# Side-chain swaps in a nanobody against a histidine phosphatase family protein

Our starting design is a 121-residue nanobody, modelled against a histidine phosphatase family protein from Chloroflexota. It sits on a surface made mostly of loops, which it meets with all three CDRs and part of its framework. All the structures and binding effects that follow are computed, and none has been measured.

The target: MKILFVRHAETDWNKANRFQGIIDIDISEHGQHQANLLSEYLYKQIPDINKIYTSPLKRTKHTAMLVAKKFNLNITPLDSLIEYSVGVFAGKNIDEMTTNDQYQDTYEDFMKENNWNLVPAAEKFDSRYQRAIKALQTIFNDSDKDSCILVVSHGGFMQTLISVLLGSKRVWGFQTNNTGIYEFSIEENNIQLSDEGEWIYKQDDYIALNPKKWSIIRFNDVAHLKERE

The starting nanobody: QVQLQESGGGLVQPGGSLRLSCAASGRIDSNGQVSWFRQAPGKEREFVATAGLSVNFKFYADSVQGRFTVSRDNAKNTVYLQMNSLKPEDTAVYYCAITGEDEKREFYMYWGQGTQVTVSS

A model of the two together, with the target as the first chain:
Amino acid sequence: MKILFVRHAETDWNKANRFQGIIDIDISEHGQHQANLLSEYLYKQIPDINKIYTSPLKRTKHTAMLVAKKFNLNITPLDSLIEYSVGVFAGKNIDEMTTNDQYQDTYEDFMKENNWNLVPAAEKFDSRYQRAIKALQTIFNDSDKDSCILVVSHGGFMQTLISVLLGSKRVWGFQTNNTGIYEFSIEENNIQLSDEGEWIYKQDDYIALNPKKWSIIRFNDVAHLKERE
Amino acid sequence: QVQLQESGGGLVQPGGSLRLSCAASGRIDSNGQVSWFRQAPGKEREFVATAGLSVNFKFYADSVQGRFTVSRDNAKNTVYLQMNSLKPEDTAVYYCAITGEDEKREFYMYWGQGTQVTVSS
């Protein structure tokens, strides 16, 4: 099977450097252009996409709908794919947080280690990890060897999703461009993800040793944006 | 220009229930979020609950998980905090805050003035 992840197209709050979290800001006019370029590129390069999951937020649903229209597919919203709550930082401009905000001290402490557990009302790391497990369990339980799945999600939460897909207890940080594409090939049958985040082969506990069956094909591919940047 | 007013506080016995209301005086961004906070005497304000105003997302502090529920009535332009199985530790002034974007696409965060909840025998 193949699984692809795509970060939603640009919003005005991405452009304005504002924390978004669960605030349901839709994609901008420029974001719609990015999503159109994405849909054309995916249709030409990966025409076998046959299932689309999305976060329930407008920015991810809208991006997913533009791709789905090109492929003549439906989209499936999953609540477990939503961006993590950024708590009291929601709507704040990063520059404002350093000079004139009631949460300036919280922001300064946060910035030392990017520790979201210090931010009031922000989603804790364990909750994000468990949601990522649940999302992938749902997707893989509904898949077969012929599945080519597109997942439209968010820059922050995709780091956790992809880390869990790779079997990592550590959440890896990496760049996530708007409409950036991540593609994985998984040629294993009878695989499941445990509630603890471990990939197991249903007939034995030993799945990590064949790199030919688990491949990274694309990682933050933005080739569709070249002519417009 | 939107004003928030909490109501529904009062005195209740341990194990009792209260429903707090947060009524907005004007339009609020349906794309936004509501947060509930509380402040006990001599303590810092602490997080209680957050919910999306249109999306199905709710997040609760560990101390209230399973006992408190956030809900909304769009017809009344009001957000609620249902508090069940109340404990003396829940005694505080409760505040709502609503975050969103106005029609000029400018960020806002509105705070209510608070309502007192007292849990005592």
């Amino acid at each position: 099977m193949k699984i692809l992840f795509v970060r939603h197209a640009e919003t005005d709050w991405n452009k304005a450097n504002r924390f978004q979290g669960i605030i349901d800001i839709d994609i901008s006019e420029h974001g719609q252009h990015q999503a159109n370029l994405l849909s054309e590129y995916l249709y030409k390069q990966i025409p076998d996409i046959n299932k689309i999951y999305t976060s329930p937020l407008k920015r991810t649903k809208h991006t997913a709908m533009l791709v789905a229209k090109k492929f003549n597919l439906n989209i499936t919203p999953l609540d477990s794919l939503i961006e993590y709550s950024v708590g009291v930082f929601a709507g704040k401009n990063i520059d404002e947080m350093t000079t004139n905000d009631q949460y300036q001290d919280t922001y300064e402490d946060f910035m030392k280690e990017n520790n979201w557990n210090l931010v009031p009302a922000a989603e804790k790391f364990d909750s994000r990890y468990q949601r990522a497990i649940k999302a992938l369990q749902t997707i893989f339980n509904d898949s077969d060897k012929d599945s080519c799945i597109l997942v439209v999600s968010h820059g922050g939460f995709m780091q956790t999703l992809i880390s869990v897909l790779l079997g990592s207890k550590r959440v890896w940080g990496f760049q996530t461009n708007n409409t950036g594409i991540y593609e994985f090939s998984i040629e294993e049958n009878n695989i499941q993800l445990s509630d603890e985040g471990e990939w197991i082969y249903k007939q034995d506990d030993y799945i990590a040793l064949n790199p030919k069956k688990w491949s990274i094909i694309r990682f933050n591919d933005v080739a569709h944006l070249k002519e417009r940047e | 220009q939107v004003q928030l007013q909490e109501s529904g506080g009062g005195l209740v016995q341990p194990g009792g229930s209260l429903r707090l209301s947060c009524a907005a005086s004007g339009r609020i961004d349906s794309n936004g979020q509501v947060s509930w906070f509380r402040q006990a005497p001599g303590k810092e304000r602490e997080f209680v609950a957050t919910a999306g105003l249109s999306v199905n997302f709710k997040f609760y502090a560990d101390s209230v998980q399973g006992r408190f529920t956030v809900s909304r009535d769009n017809a009344k332009n009001t957000v609620y905090l249902q508090m069940n199985s109340l404990k003396p530790e829940d005694t505080a002034v409760y505040y709502c805050a609503i975050t969103g974007e106005d029609e000029k696409r400018e960020f806002y965060m509105y705070w209510g003035q608070g309502t007192q909840v007292t849990v005592s025998s």

Residues are numbered sequentially along each chain, with no antibody numbering scheme. The target's Ile22 and Ile23 offer a hydrophobic patch, where the binder's Gln33 touches both, its Phe57 the first and its Thr99 the second. Next door, the target's Asp24 forms hydrogen bonds with the binder's Asn31 and Ser54. CDR3 reaches the target's Trp13, and the framework rests on the target's Val88 and Ala121. Each candidate is built on the running best and compared with it, beginning with this design.

1. The first candidate carries G52Y, in CDR2, and predicted binding is greatly reduced. The binder's Gly52 only grazes the target's Ile22, and with tyrosine there the nanobody has no reliable placement. We have no new contacts to read, but a reasonable inference is that the ring needs more room than this spot offers. The starting design remains the running best.

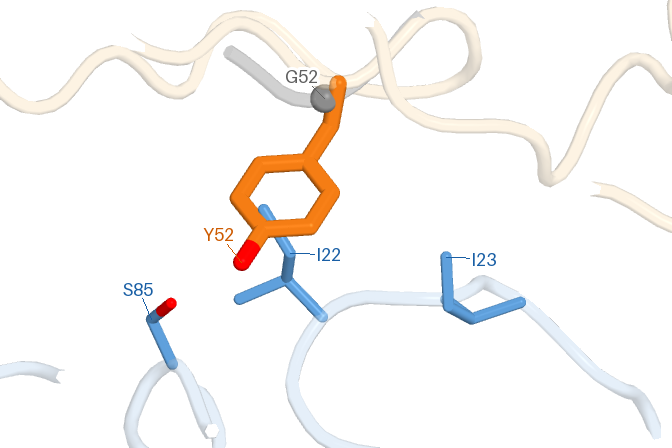
G52Y is laid onto the earlier design's pose, with the old side chain gray, the new one orange and the target's Ile22, Ile23 and Ser85 blue. These views use one predicted model apiece and draw its polar contacts as dashes; the text counts only contacts that most of the models share.

2. In CDR1, the swap G32A sharply reduces predicted binding. The binder's Gly32 lies at the edge of contact with the target's Ile23, while the alanine version cannot be positioned with confidence. That is a large effect for one methyl group, and the contacts do not explain it. Glycine stays.

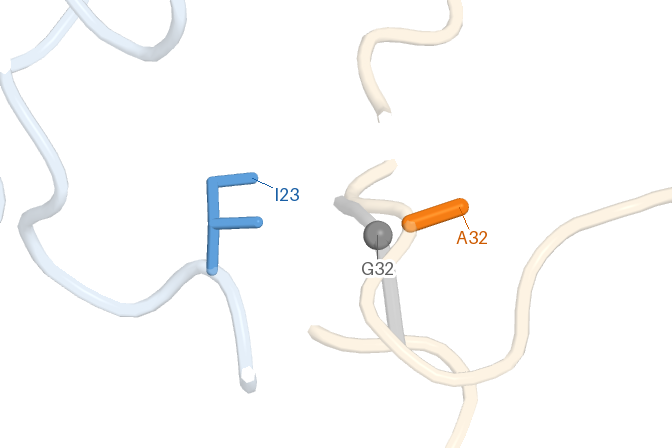
G32A is overlaid on the earlier design's pose, beside the target's Ile23.

3. At the same position comes G32W, and predicted binding is reduced. Again a faint touch on the target's Ile23 gives way to an uncertain pose, and the swap is dropped. Notice that tryptophan costs less than the far smaller alanine, so bulk alone cannot account for this position.

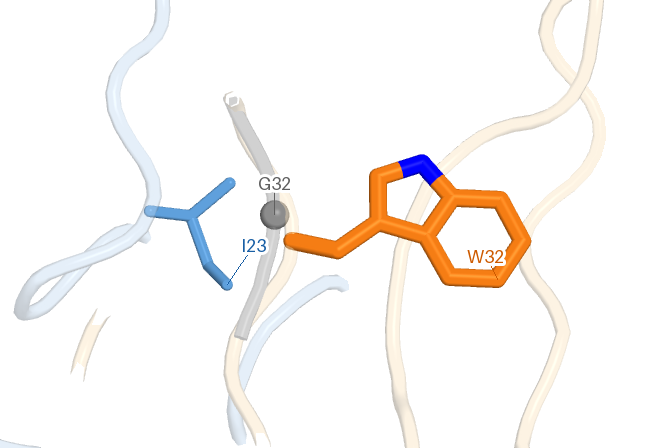
G32W is shown with the target's Ile23.

4. This candidate pairs F57Y in CDR2 with T99V in CDR3, and predicted binding improves. Tyr57 keeps phenylalanine's packing against the target's Ile22, Ile82 and Ser85. It also rests against the target's Glu123 and adds hydrogen bonds to that residue and to the backbone of Ser85, as suits a ring with a polar tip. Val99 trades threonine's hydroxyl for a methyl, staying on the target's Ile23 and reaching Ala90. Elsewhere, the binder's Val55 picks up the target's Pro56. Either swap could plausibly help, and we cannot divide the credit. Both enter the running best.

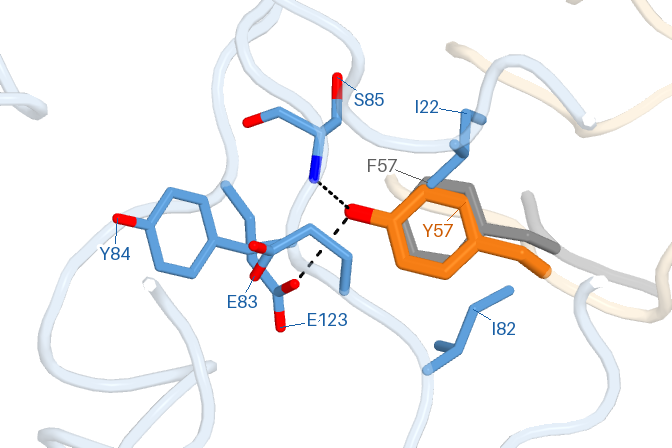
F57Y is shown among the target's Ile22, Ile82, Glu83, Tyr84, Ser85 and Glu123.

5. With Q33D, in CDR1, we see a large reduction in predicted binding. The binder's Gln33 lies against the target's Ile22 and Ile23, whereas the aspartate version finds no dependable pose. Aspartate is shorter and charged, and shielding a carboxylate from water beside two isoleucines is likely to be costly. The running best keeps glutamine.

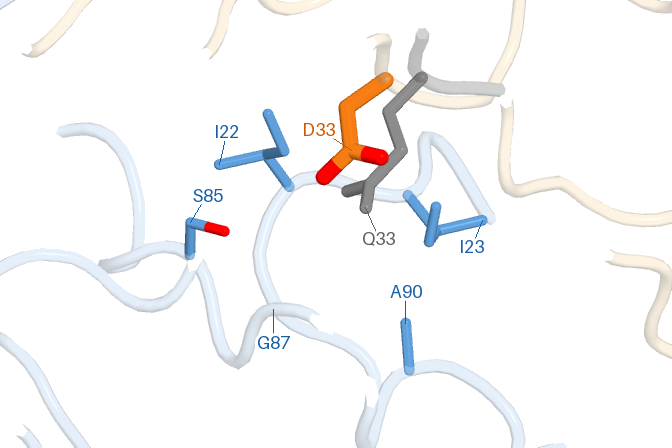
Q33D appears with the target's Ile22, Ile23, Ser85, Gly87 and Ala90.

6. Two swaps arrive together, V55M in CDR2 and V99I in CDR3, and predicted binding is strongly reduced. Beforehand, the binder's Val55 nestles against the target's Pro56, Leu57 and Ile82, and its Val99 against the target's Ile23 and Ala90. Afterwards, the complex is too uncertain to read. Both replacements are hydrophobic but larger, which suggests crowding, though we cannot say at which site. Both valines stay.

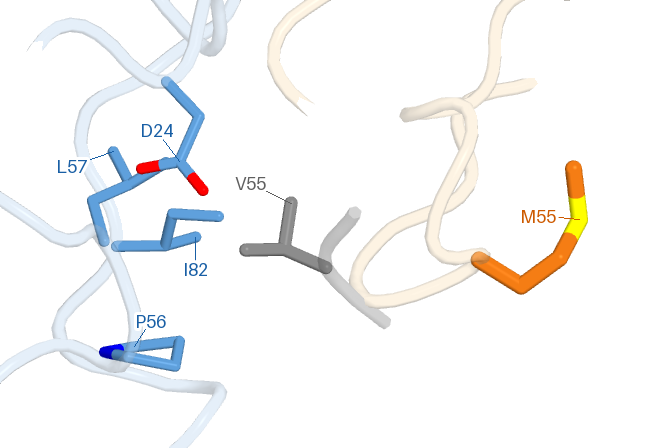
V55M is superimposed on the earlier design's pose, with the target's Asp24, Pro56, Leu57 and Ile82.

7. Back in CDR2, G52A improves predicted binding. Where glycine hardly reaches the target's Ile22, the binder's Ala52 packs against it. The methyl probably fills a small hydrophobic gap, one that would be too tight for the tyrosine we saw earlier. Ala52 is carried forward.

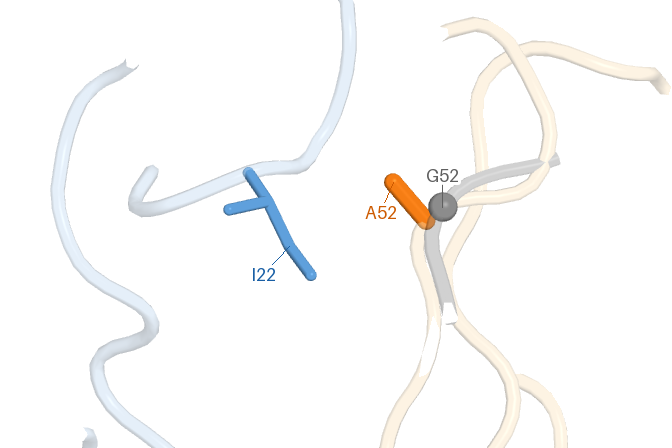
G52A is shown next to the target's Ile22.

8. The next swap is N56D, also in CDR2, and it reduces predicted binding. The binder's Asn56 forms a hydrogen bond with the target's Asp79. Aspartate has nearly the same shape, but it lacks the amide donor and brings two negative charges close together. The binder's Val55 also loses contact with the target's Ile82. Repulsion and the lost packing may both contribute, and asparagine is retained.

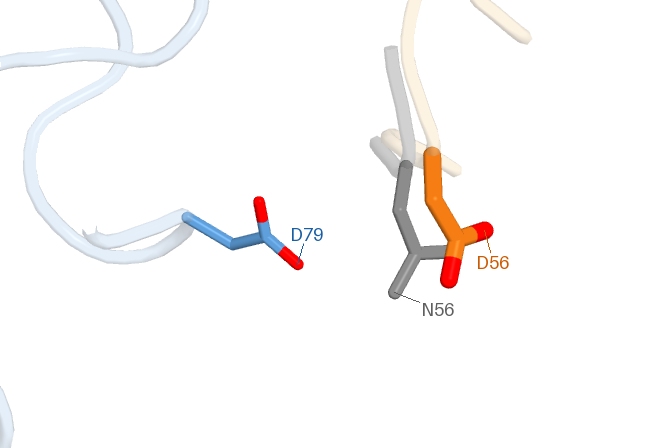
N56D is drawn with the target's Asp79.

9. N56R puts the opposite charge at that position, and predicted binding is greatly reduced. The binder's Arg56 does replace the hydrogen bond with a salt bridge to the target's Asp79, yet its neighbour Val55 again comes away from the target's Ile82. Since both swaps share that loss, the fit of the loop may matter more here than charge pairing. Asn56 stays in the running best.

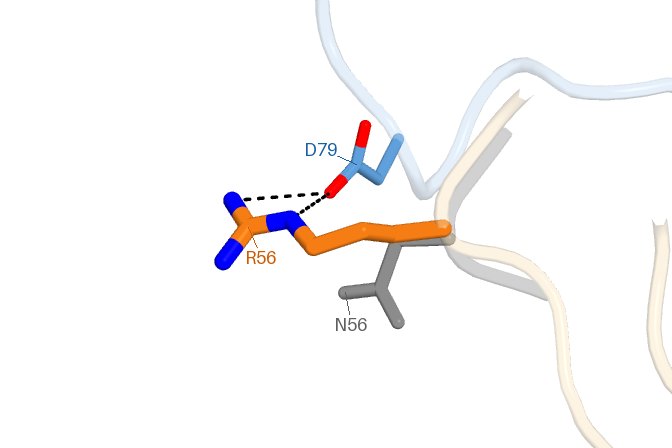
N56R is drawn with the target's Asp79.

10. We return to CDR1 with G32S, and predicted binding is improved. Glycine only brushes the target's Ile23, and serine makes no consistent contact with the target at all, so the interface does not explain the gain. The hydroxyl might favor a useful loop shape in a way that alanine and tryptophan cannot, but that is conjecture. This candidate becomes the running best.

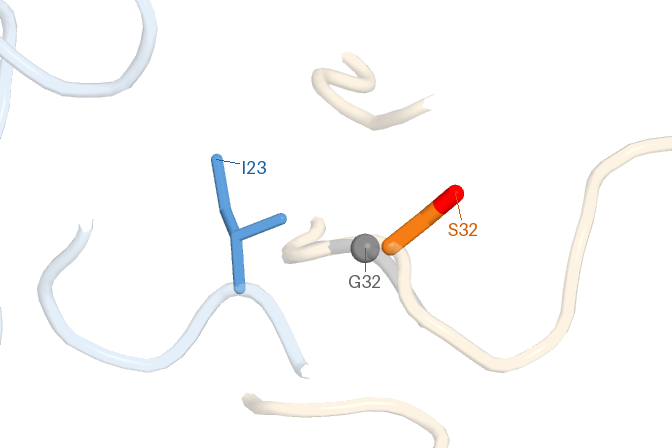
G32S appears with the target's Ile23.

11. One residue earlier in CDR1, N31D gives reduced predicted binding. The binder's Asn31 lies against the target's Asp24, and their backbones share a hydrogen bond. Aspartate preserves both interactions and gains a salt bridge to the target's Lys58, but it also places its negative charge beside Asp24. The repulsion seems to outweigh the new attraction, and the swap is left behind.

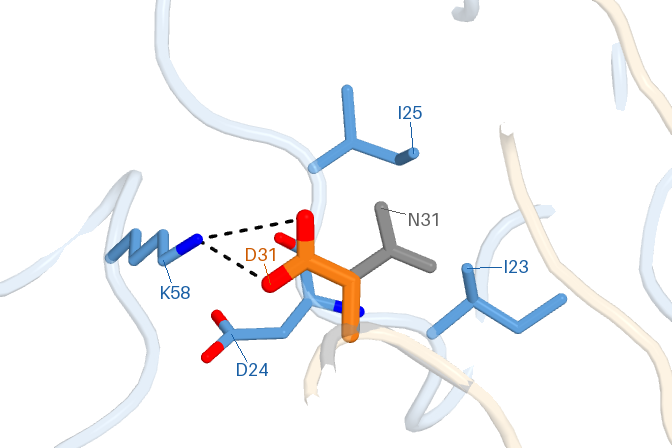
N31D is shown among the target's Ile23, Asp24, Ile25 and Lys58.

12. For A52L, in CDR2, the reduction in predicted binding is large. Alanine sits against the target's Ile22, while leucine only skims Ile22, Leu57 and Ile82. The target's Asp24 loses its backbone hydrogen bond with the binder's Asn31, along with its hydrogen bond and packing with the binder's Ser54. Meanwhile the target's Asp79 gains packing from the binder's Val55 and a backbone hydrogen bond with Asn56. It looks as though the bigger side chain shifts the loops away from Asp24, in keeping with a space that fits only a methyl. Ala52 remains.

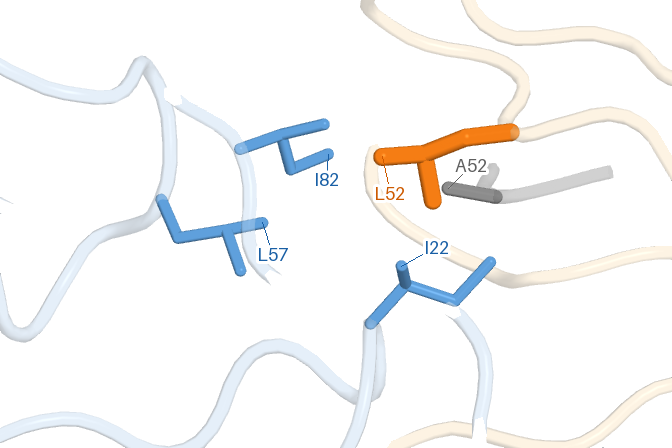
A52L is shown with the target's Ile22, Leu57 and Ile82.

13. At the end of CDR2, F59L brings an improvement in predicted binding. The binder's Phe59 spans the target's Ala121, Ala122 and Glu123, and leucine keeps only the contact with Glu123. The contacts alone do not explain why less should be better, although a smaller side chain might let the surrounding surfaces settle more comfortably. Leu59 joins the running best.

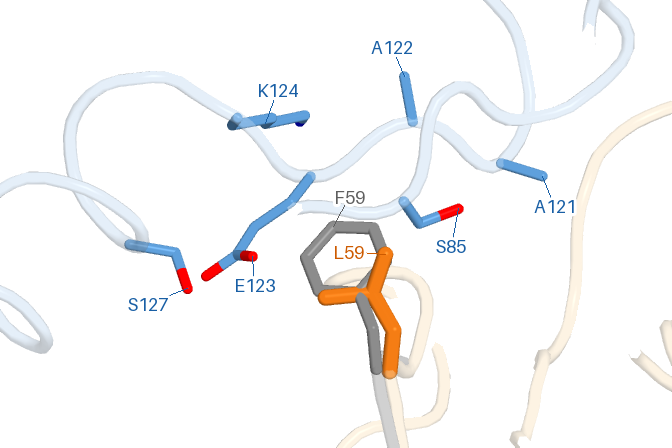
F59L appears with the target's Ser85, Ala121, Ala122, Glu123, Lys124 and Ser127.

14. The swap Q33A, in CDR1, leaves predicted binding essentially unchanged. In the running best, the binder's Gln33 now rests on the target's Ile22 alone, and alanine makes that contact too. The amide therefore seems dispensable, which suggests that aspartate's earlier trouble comes from its charge more than its shortness. With no clear gain, glutamine stays.

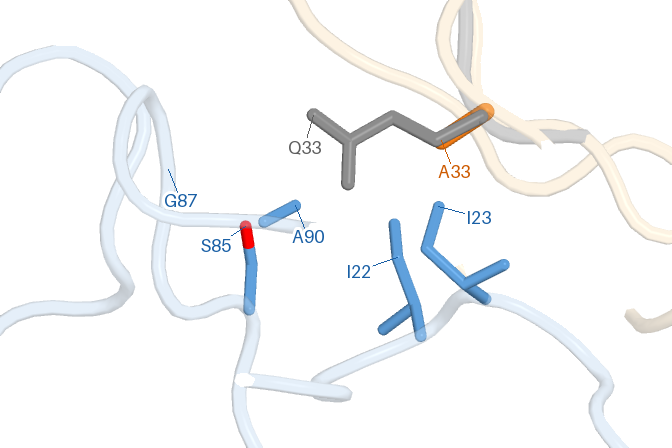
Q33A appears with the target's Ile22, Ile23, Ser85, Gly87 and Ala90.

The best design overall is candidate 13, which carries G32S, G52A, F57Y, F59L and T99V. Its predicted binding is greatly improved over the start, and its interface is modelled with confidence.

Its sequence: QVQLQESGGGLVQPGGSLRLSCAASGRIDSNSQVSWFRQAPGKEREFVATAALSVNYKLYADSVQGRFTVSRDNAKNTVYLQMNSLKPEDTAVYYCAIVGEDEKREFYMYWGQGTQVTVSS

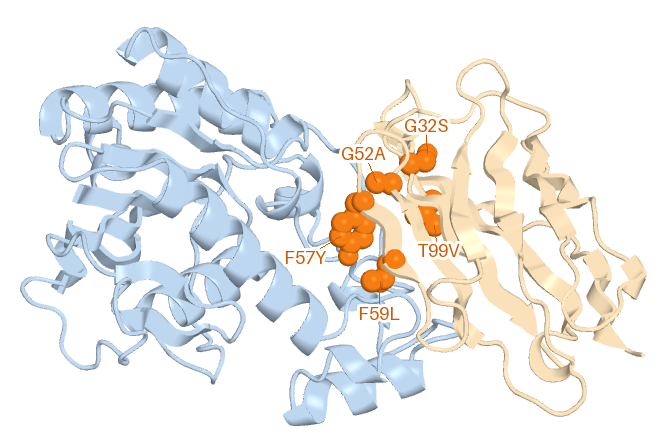
The whole final complex has the target in pale blue and the binder in pale orange, with orange spheres for the side chains that differ from the start.

So what does this target want from a binder? The predictions favor closely fitted cover for its hydrophobic residues, much of it from CDR2. The binder's Ala52 meets the target's Ile22, its Val55 meets Pro56, Leu57 and Ile82, and its Val99 in CDR3 meets Ile23. The binder's Tyr57 combines ring packing with hydrogen bonds to the target's Ser85 and Glu123, though its benefit is seen only together with Val99. Among the residues tried, the predictions also prefer serine at binder position 32 and leucine at 59, for reasons the contacts leave open, and they accept either glutamine or alanine at 33.

Around the target's Asp24 and Asp79, the favored design uses neutral hydrogen-bonding partners: the binder's Asn31 and Ser54 for the first, and Asn56 for the second. The predictions argue against aspartate at binder positions 31, 33 and 56, arginine at 56, alanine or tryptophan at 32, bulky side chains at 52, and enlarging 55 and 99 together. On this surface they favor keeping the existing fit over adding a salt bridge that comes with a nearby repulsion or lost packing.